# Mutations in a nanobody designed against a DUF2158 domain-containing protein

Target, a DUF2158 domain-containing protein or one domain of it: MAKLFKDVEIGEKFVLNNGQQLIRVASIAGQTHNCIAPTCWTRFFIEDDTECLTVEELFERSDITE

Starting nanobody (VHH): QVQLQESGGGLVQAGGSLRLSCAASGSSLKNYLMGWYRQAPGKEREQVAGIDLFGDTYYADSVKGRFTISRDNDTVYLQMNSLKPEDTAVYYCAAENYRDVGPDDEPKYWGQGTQVTVSS

This is the structural model for those sequences.
């Protein structure tokens, strides 16, 4: 199941459709980034209507599919 | 604000092990991405390991299988096994608060660094 980036909370880890993991962050005023990659701390900008999966959904889905 | 202090560096023979510690004060580590960086003389600083808010770990290819990052409430550790002379560097603990991420692609908070020297 997917949700839009605008519904991802600050501090929440999520996955893009290409498999990239990101964390939504709060940025200093005047900055363009809104995410950080946990692997390398590279900053990213993701648009509000971008489709995402949450880590919670992935974790729960893995447990359930057993 | 978090303050970071590294310890555990030193001189070690190739093939040996060291364990670095990074004590954090001023805030809980639960709000931070944590990482270890190193800088050898004449080289750019590089990330060697990271641990995220959920406990997932990340490693540079050059250290995979040899280094292990971990954390408890106030401390982040780097276990370094099978050390090589090319691991010689100053190792820095670094942190980023996900609620106040700065403009640069580098962490906002740094320790003073601890020297690791691996002799052949």

The target site combined strands and loops. It offered nonpolar side chains (including Ile10, Ile23, Val25, Ile28, Ile36, Pro38 and Trp41), polar ones (including Gln21, Gln31, His33 and Thr39) and the charges of Glu12, Lys13 and Arg43.

Nothing was assayed: all structures and binding effects were predicted by a model. Each design was compared with the template, the best sequence up to that point, beginning with the starting nanobody, which could not be placed reliably on the target. Numbering is sequential along each chain and follows no antibody scheme. Residues below are the binder's unless assigned to the target.

## The CDR loops and their flanks

Arg99→Asn in CDR3 left predicted affinity essentially unchanged and was not retained. It exchanged a long cation for a short neutral amide, but neither version had a dependable binding mode from which to read contacts.

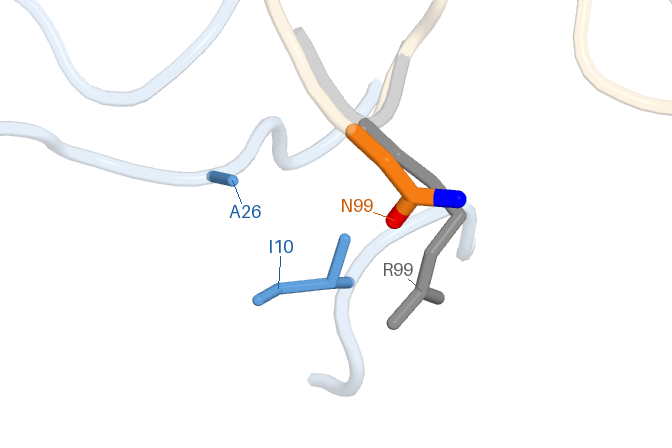
Arg99→Asn near target Ile10 and Ala26, with the old side chain gray, the new one orange and target residues blue. The close-ups each come from a single predicted structure, whose polar contacts are dashed; the text follows the consensus of the predictions, so the two can differ.

Ala94→Tyr + Tyr98→Lys + Asp104→Glu + Pro107→Tyr, all in CDR3, decreased predicted affinity. The design altered bulk, charge and backbone freedom together, and its placement remained too uncertain to suggest a cause.

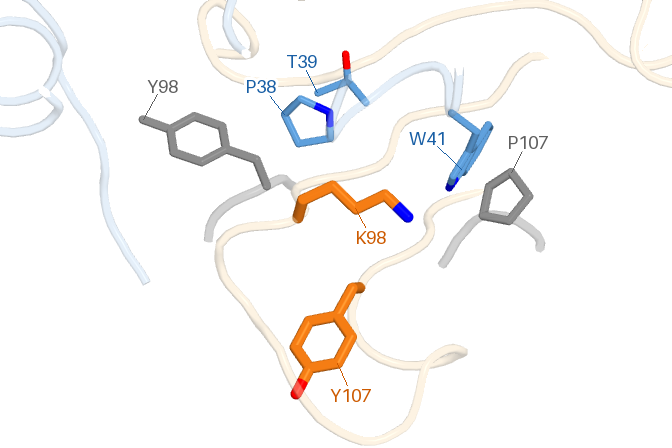
Tyr98→Lys and Pro107→Tyr near target Pro38, Thr39 and Trp41, with the old binder overlaid on the new pose.

With Gly35→Arg + Phe54→Val + Tyr58→Leu + Ala95→Tyr, spread across the three CDRs, predicted affinity was also lower. Two small residues grew and two aromatic rings disappeared, again without a reliable complex to interpret. The starting sequence remained the template.

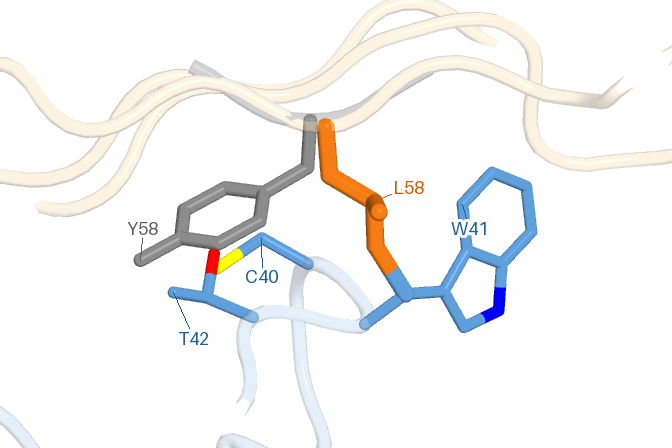
Tyr58→Leu near target Cys40, Trp41 and Thr42, with the old binder overlaid on the new pose.

Tyr98→Ile + Val101→Leu in CDR3 increased predicted affinity, and this design became the template. The nanobody now adopted a defined position. Leu101 lay against target Val25, Ile36 and Arg43, while Ile98 grazed target Ile10, Gly11, Val25 and Ala26. Leucine reaches farther than valine and may have covered this largely nonpolar patch better, although neither mutation was tested alone.

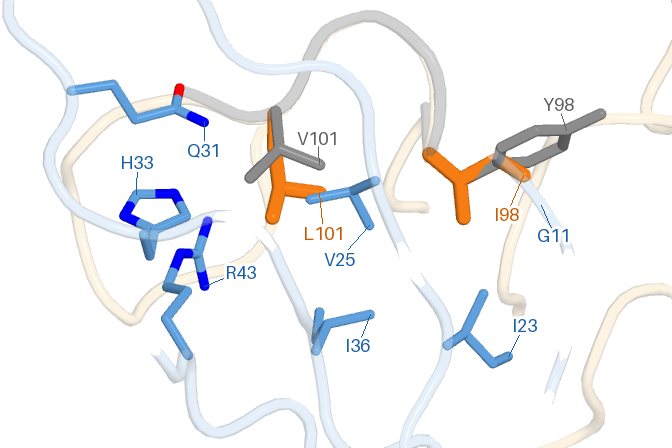
Tyr98→Ile and Val101→Leu among target Gly11, Val25, His33, Ile36 and Arg43.

## CDR2 and the middle of CDR3

Tyr58→Leu + Asp100→Glu + Glu106→Trp + Pro107→Ala sharply decreased predicted affinity, and the defined binding mode was lost. In the template, Tyr58 of CDR2 hydrogen-bonded to target Lys13 and rested on target Pro38 and Thr39, while Pro107 lay against target Trp41. Asp100 and Glu106 only brushed target Ile28 and Arg43, respectively. Losing the tyrosine and proline contacts was a plausible cause, but the individual costs could not be separated.

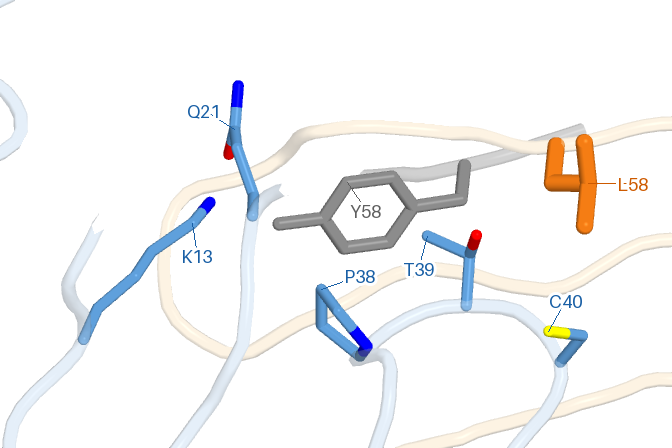
Tyr58→Leu beside target Lys13, Gln21, Pro38 and Thr39.

With Phe54→His in CDR2, predicted affinity was much higher, and the mutation was carried forward. Histidine preserved the phenylalanine's packing against target Lys13 and added a hydrogen bond to the backbone of target Gly11. Neighboring Leu53 also gained contact with target Ile23. The position appeared to suit a ring that could both cover a side chain and satisfy a polar backbone group.

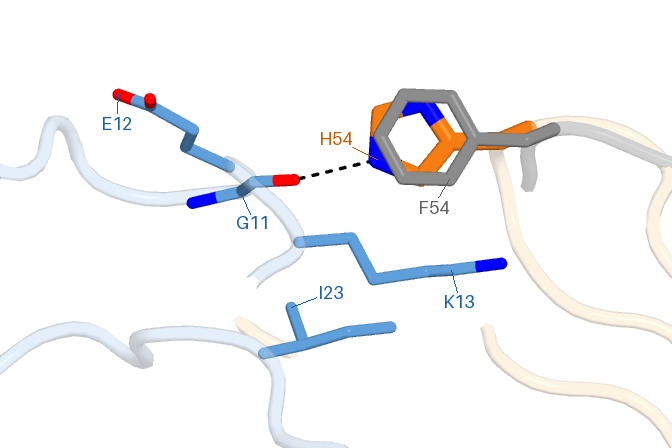
Phe54→His beside target Gly11, Glu12, Lys13 and Ile23.

Asp100→Tyr in CDR3 lowered predicted affinity. The tyrosine packed against target Ile28, which the aspartate had scarcely reached. Meanwhile, Leu101 gained a backbone hydrogen bond to target Arg43 but lost its packing with target His33. The ring may have shifted the loop at a cost greater than the new contacts repaid, and Asp100 was kept.

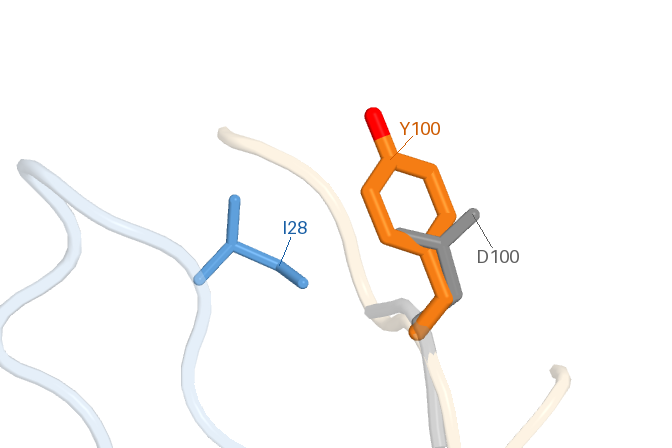
Asp100→Tyr beside target Ile28.

Leu53→Asn + Asp100→Glu + Asp105→Asn + Pro107→Arg likewise decreased predicted affinity. Asn53 traded packing with target Ile23 for a hydrogen bond to the backbone of target Gly11. Arg107 gave up the proline's contact with target Trp41 and hydrogen-bonded to target His33 and the backbone of target Ala26. Positions 100 and 105 lost their faint contacts, and Leu101 no longer packed against target His33 or Ile36. The added hydrogen bonds probably did not compensate for the lost packing.

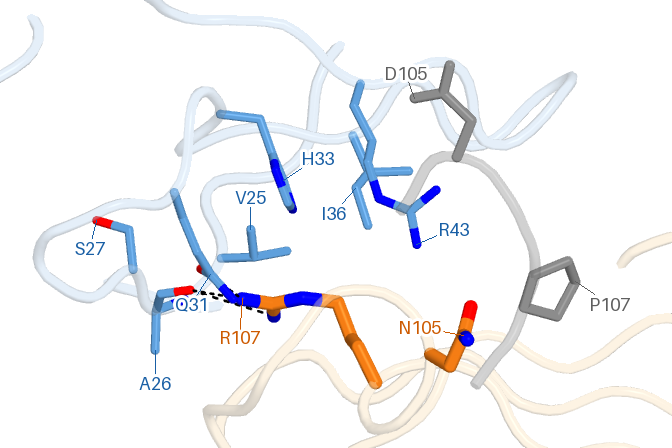
Pro107→Arg and Asp105→Asn near target Ala26, His33, Ile36 and Arg43, with the old binder overlaid on the new pose.

## The periphery and the base of CDR3

Leu29→Ile in CDR1 made no appreciable difference to predicted affinity, so the template stood. Neither isomer made lasting contact with the target.

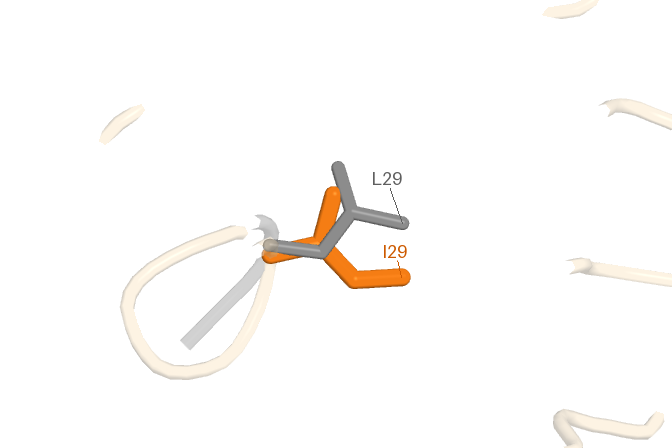
Leu29→Ile, with no target residue close enough to draw.

For Leu29→Ile + Arg99→Asn + Glu106→Asp + Lys108→Asp, predicted affinity was higher, and all four mutations entered the template. Lys108 had lacked a stable target partner, whereas Asp108 formed a salt bridge with target Arg43. Leu101 also gained a backbone hydrogen bond to target His33.

Elsewhere, the packing of Arg99 against target Ile10 gave way to light contact between Asn99 and target Ile10 and Ala26. Position 106 still only skimmed target Arg43, and position 29 stayed out of contact. Charge reversal beside the target arginine was the likeliest explanation, since Leu29→Ile and, in the starting sequence, Arg99→Asn had each been neutral. However, no design isolated Lys108→Asp.

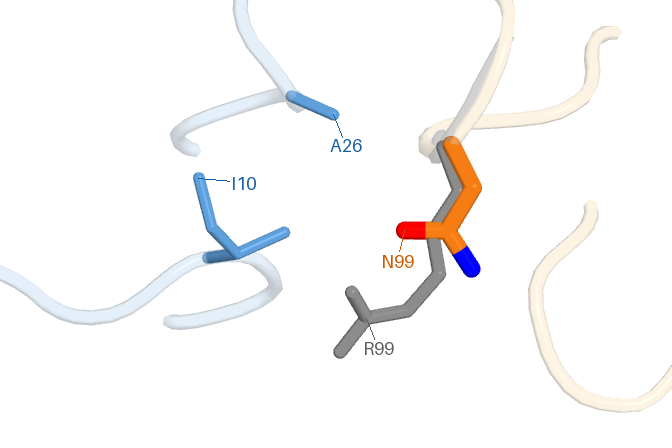
Arg99→Asn near target Ile10 and Ala26.

Ala94→Ile + Pro103→Gln in CDR3 gave lower predicted affinity. Ile94 lay against target Trp41 as the alanine had. Gln103 replaced the proline's contact with target Gln31 by a hydrogen bond to target Thr32 and packing with target His33. However, framework Tyr37 lost its packing with target Trp41, as did Glu96 with target Ile36. Extra bulk at position 94 or a looser loop at position 103 could have disturbed these contacts.

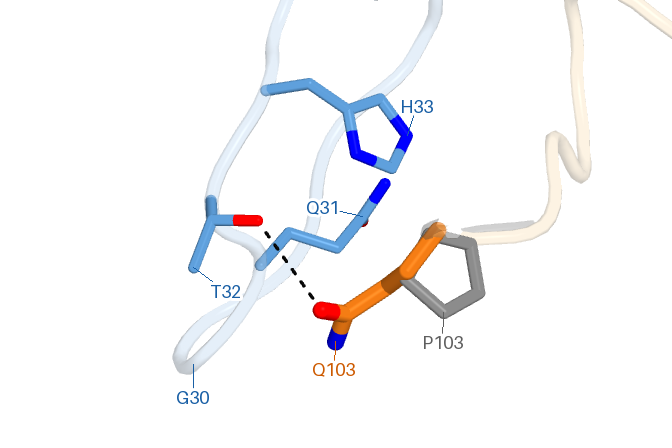
Pro103→Gln beside target Gly30, Gln31, Thr32 and His33.

## Across the strand face of the target

Asp52→Asn + Leu101→Val caused a large decrease in predicted affinity and left no reliable binding mode. In the template, Asp52 of CDR2 formed a salt bridge with target Lys13 and contacted target Ile23, while Leu101 packed among target Val25, His33, Ile36 and Arg43. Asparagine removed the charge at nearly constant size, and valine shortened the nonpolar reach. Either change, or both, could have been responsible.

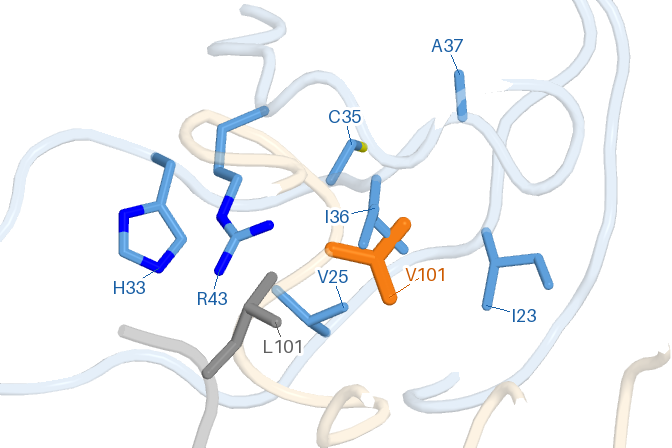
Leu101→Val among target Val25, His33, Ile36 and Arg43, with the variant overlaid on the earlier design's pose.

With Tyr58→Val alone, predicted affinity was far lower, and the nanobody's position became uncertain. Tyr58 had hydrogen-bonded to target Lys13 and Gln21 while covering target Pro38 and Thr39. Valine has neither the hydroxyl nor the broad ring. Together with the earlier designs containing Leu58, this suggested that an aliphatic side chain was a poor substitute here.

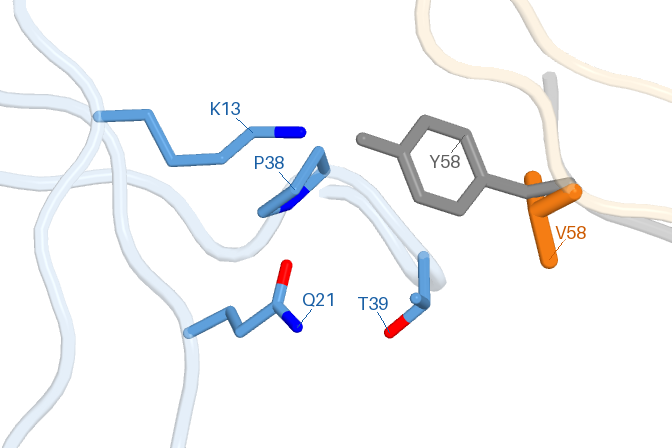
Tyr58→Val beside target Lys13, Gln21, Pro38 and Thr39.

After Asn97→Asp in CDR3, predicted affinity stayed about the same, and Asn97 was kept. Neither residue engaged the target consistently, so negative charge without a partner seemed to offer little.

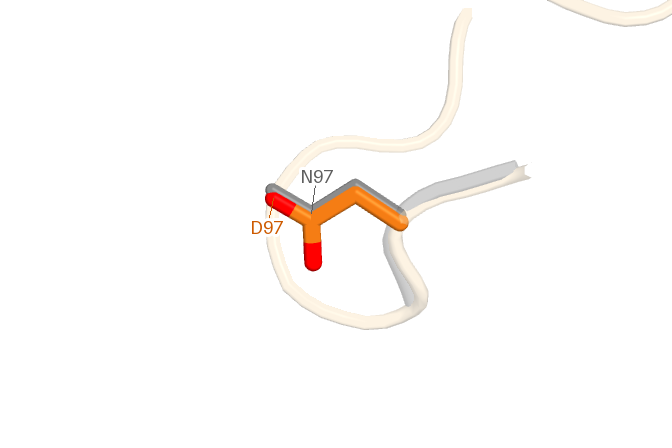
Asn97→Asp, with no target residue near enough to show.

Leu33→Trp in CDR1 greatly decreased predicted affinity, and the complex could no longer be modelled with confidence. Leu33 had fitted against target Ile36 and Trp41. Tryptophan is also hydrophobic, but its rigid double ring was probably too large for the space.

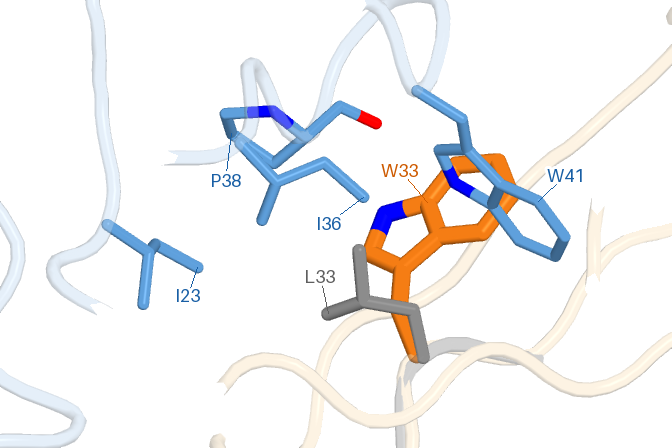
Leu33→Trp near target Ile23, Ile36, Pro38 and Trp41, with the variant overlaid on the earlier design's pose.

Asp52→Ile + Asp100→Lys + Gly102→Tyr + Asp104→Glu gave much lower predicted affinity and no dependable placement. As in the Asn52 design, the charge that paired with target Lys13 was removed. Gly102 and Asp104 had both hydrogen-bonded through their backbones to target Arg43, an arrangement that larger side chains might have distorted. Asp100 had only grazed target Ile28, but lysine brought positive charge into the loop that met the target arginine. No single mutation could be assigned the loss.

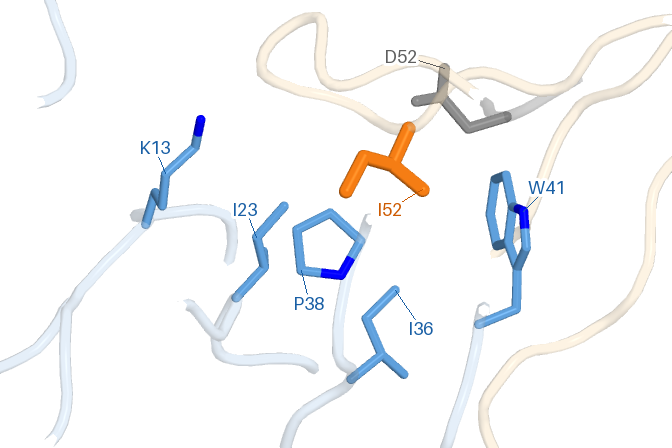
Asp52→Ile near target Lys13, Ile23, Ile36, Pro38 and Trp41.

With Gly35→Thr + Gly102→Pro, predicted affinity decreased steeply, and the binding mode was again unresolved. Gly35 in CDR1 had lightly contacted target Trp41, where a branched side chain may not have fitted. Gly102 had made a backbone hydrogen bond to target Arg43, and proline, like tyrosine before it, may have disfavored a turn accessible to glycine. Neither glycine was mutated alone.

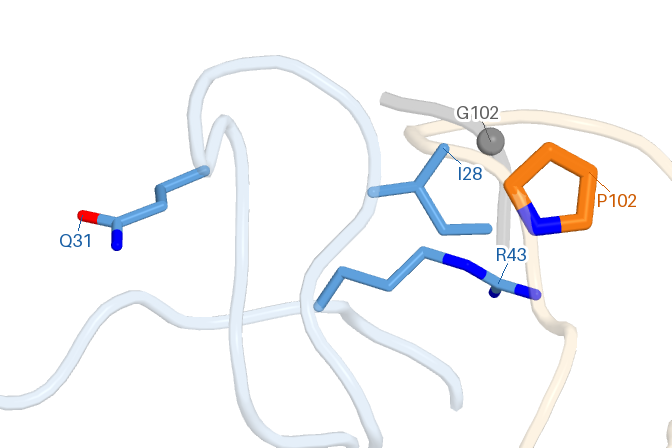
Gly102→Pro near target Ile28, Gln31 and Arg43.

## The complete interface

The best design carried Leu29→Ile + Phe54→His + Tyr98→Ile + Arg99→Asn + Val101→Leu + Glu106→Asp + Lys108→Asp. Its predicted affinity was much higher than that of the starting nanobody, and its interface was modelled with moderate confidence.

Final nanobody: QVQLQESGGGLVQAGGSLRLSCAASGSSIKNYLMGWYRQAPGKEREQVAGIDLHGDTYYADSVKGRFTISRDNDTVYLQMNSLKPEDTAVYYCAAENINDLGPDDDPDYWGQGTQVTVSS

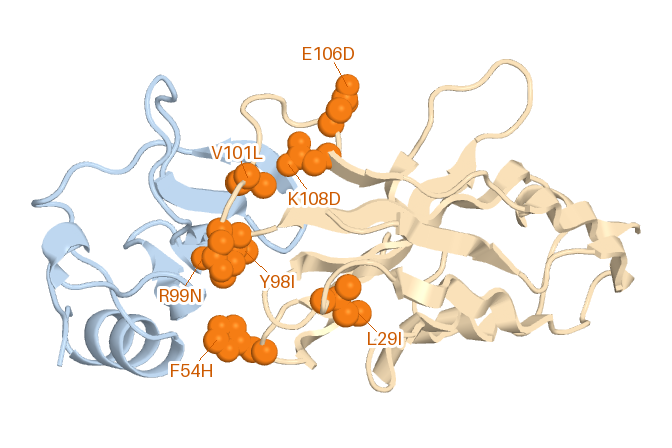
The whole final complex, with the target pale blue, the binder pale orange and side chains that differ from the start as orange spheres.

The predictions favored closely fitting nonpolar contacts. Leu33, Tyr37, Ala94 and Pro107 surrounded target Trp41, while the aliphatic Ile98 and Leu101 covered target Val25, with Leu101 extending to target His33 and Ile36. Leu53 covered target Ile23.

They also favored acidic partners for the site's positive charges: Asp52 and Asp56 for target Lys13, and Glu96 and Asp108 for target Arg43, which the backbones of Gly102 and Asp104 also held. The clearest single-mutation support was for hydrogen-bonding rings at His54 and Tyr58, and for leucine over tryptophan at position 33.

Changes to avoid, by these predictions, were added bulk at position 33, an aliphatic residue at 58 and tyrosine at 100. Designs with several mutations also argued, less directly, against neutralizing Asp52, shortening Leu101, replacing Gly35, Gly102 or Pro107, and sacrificing established packing for new hydrogen bonds.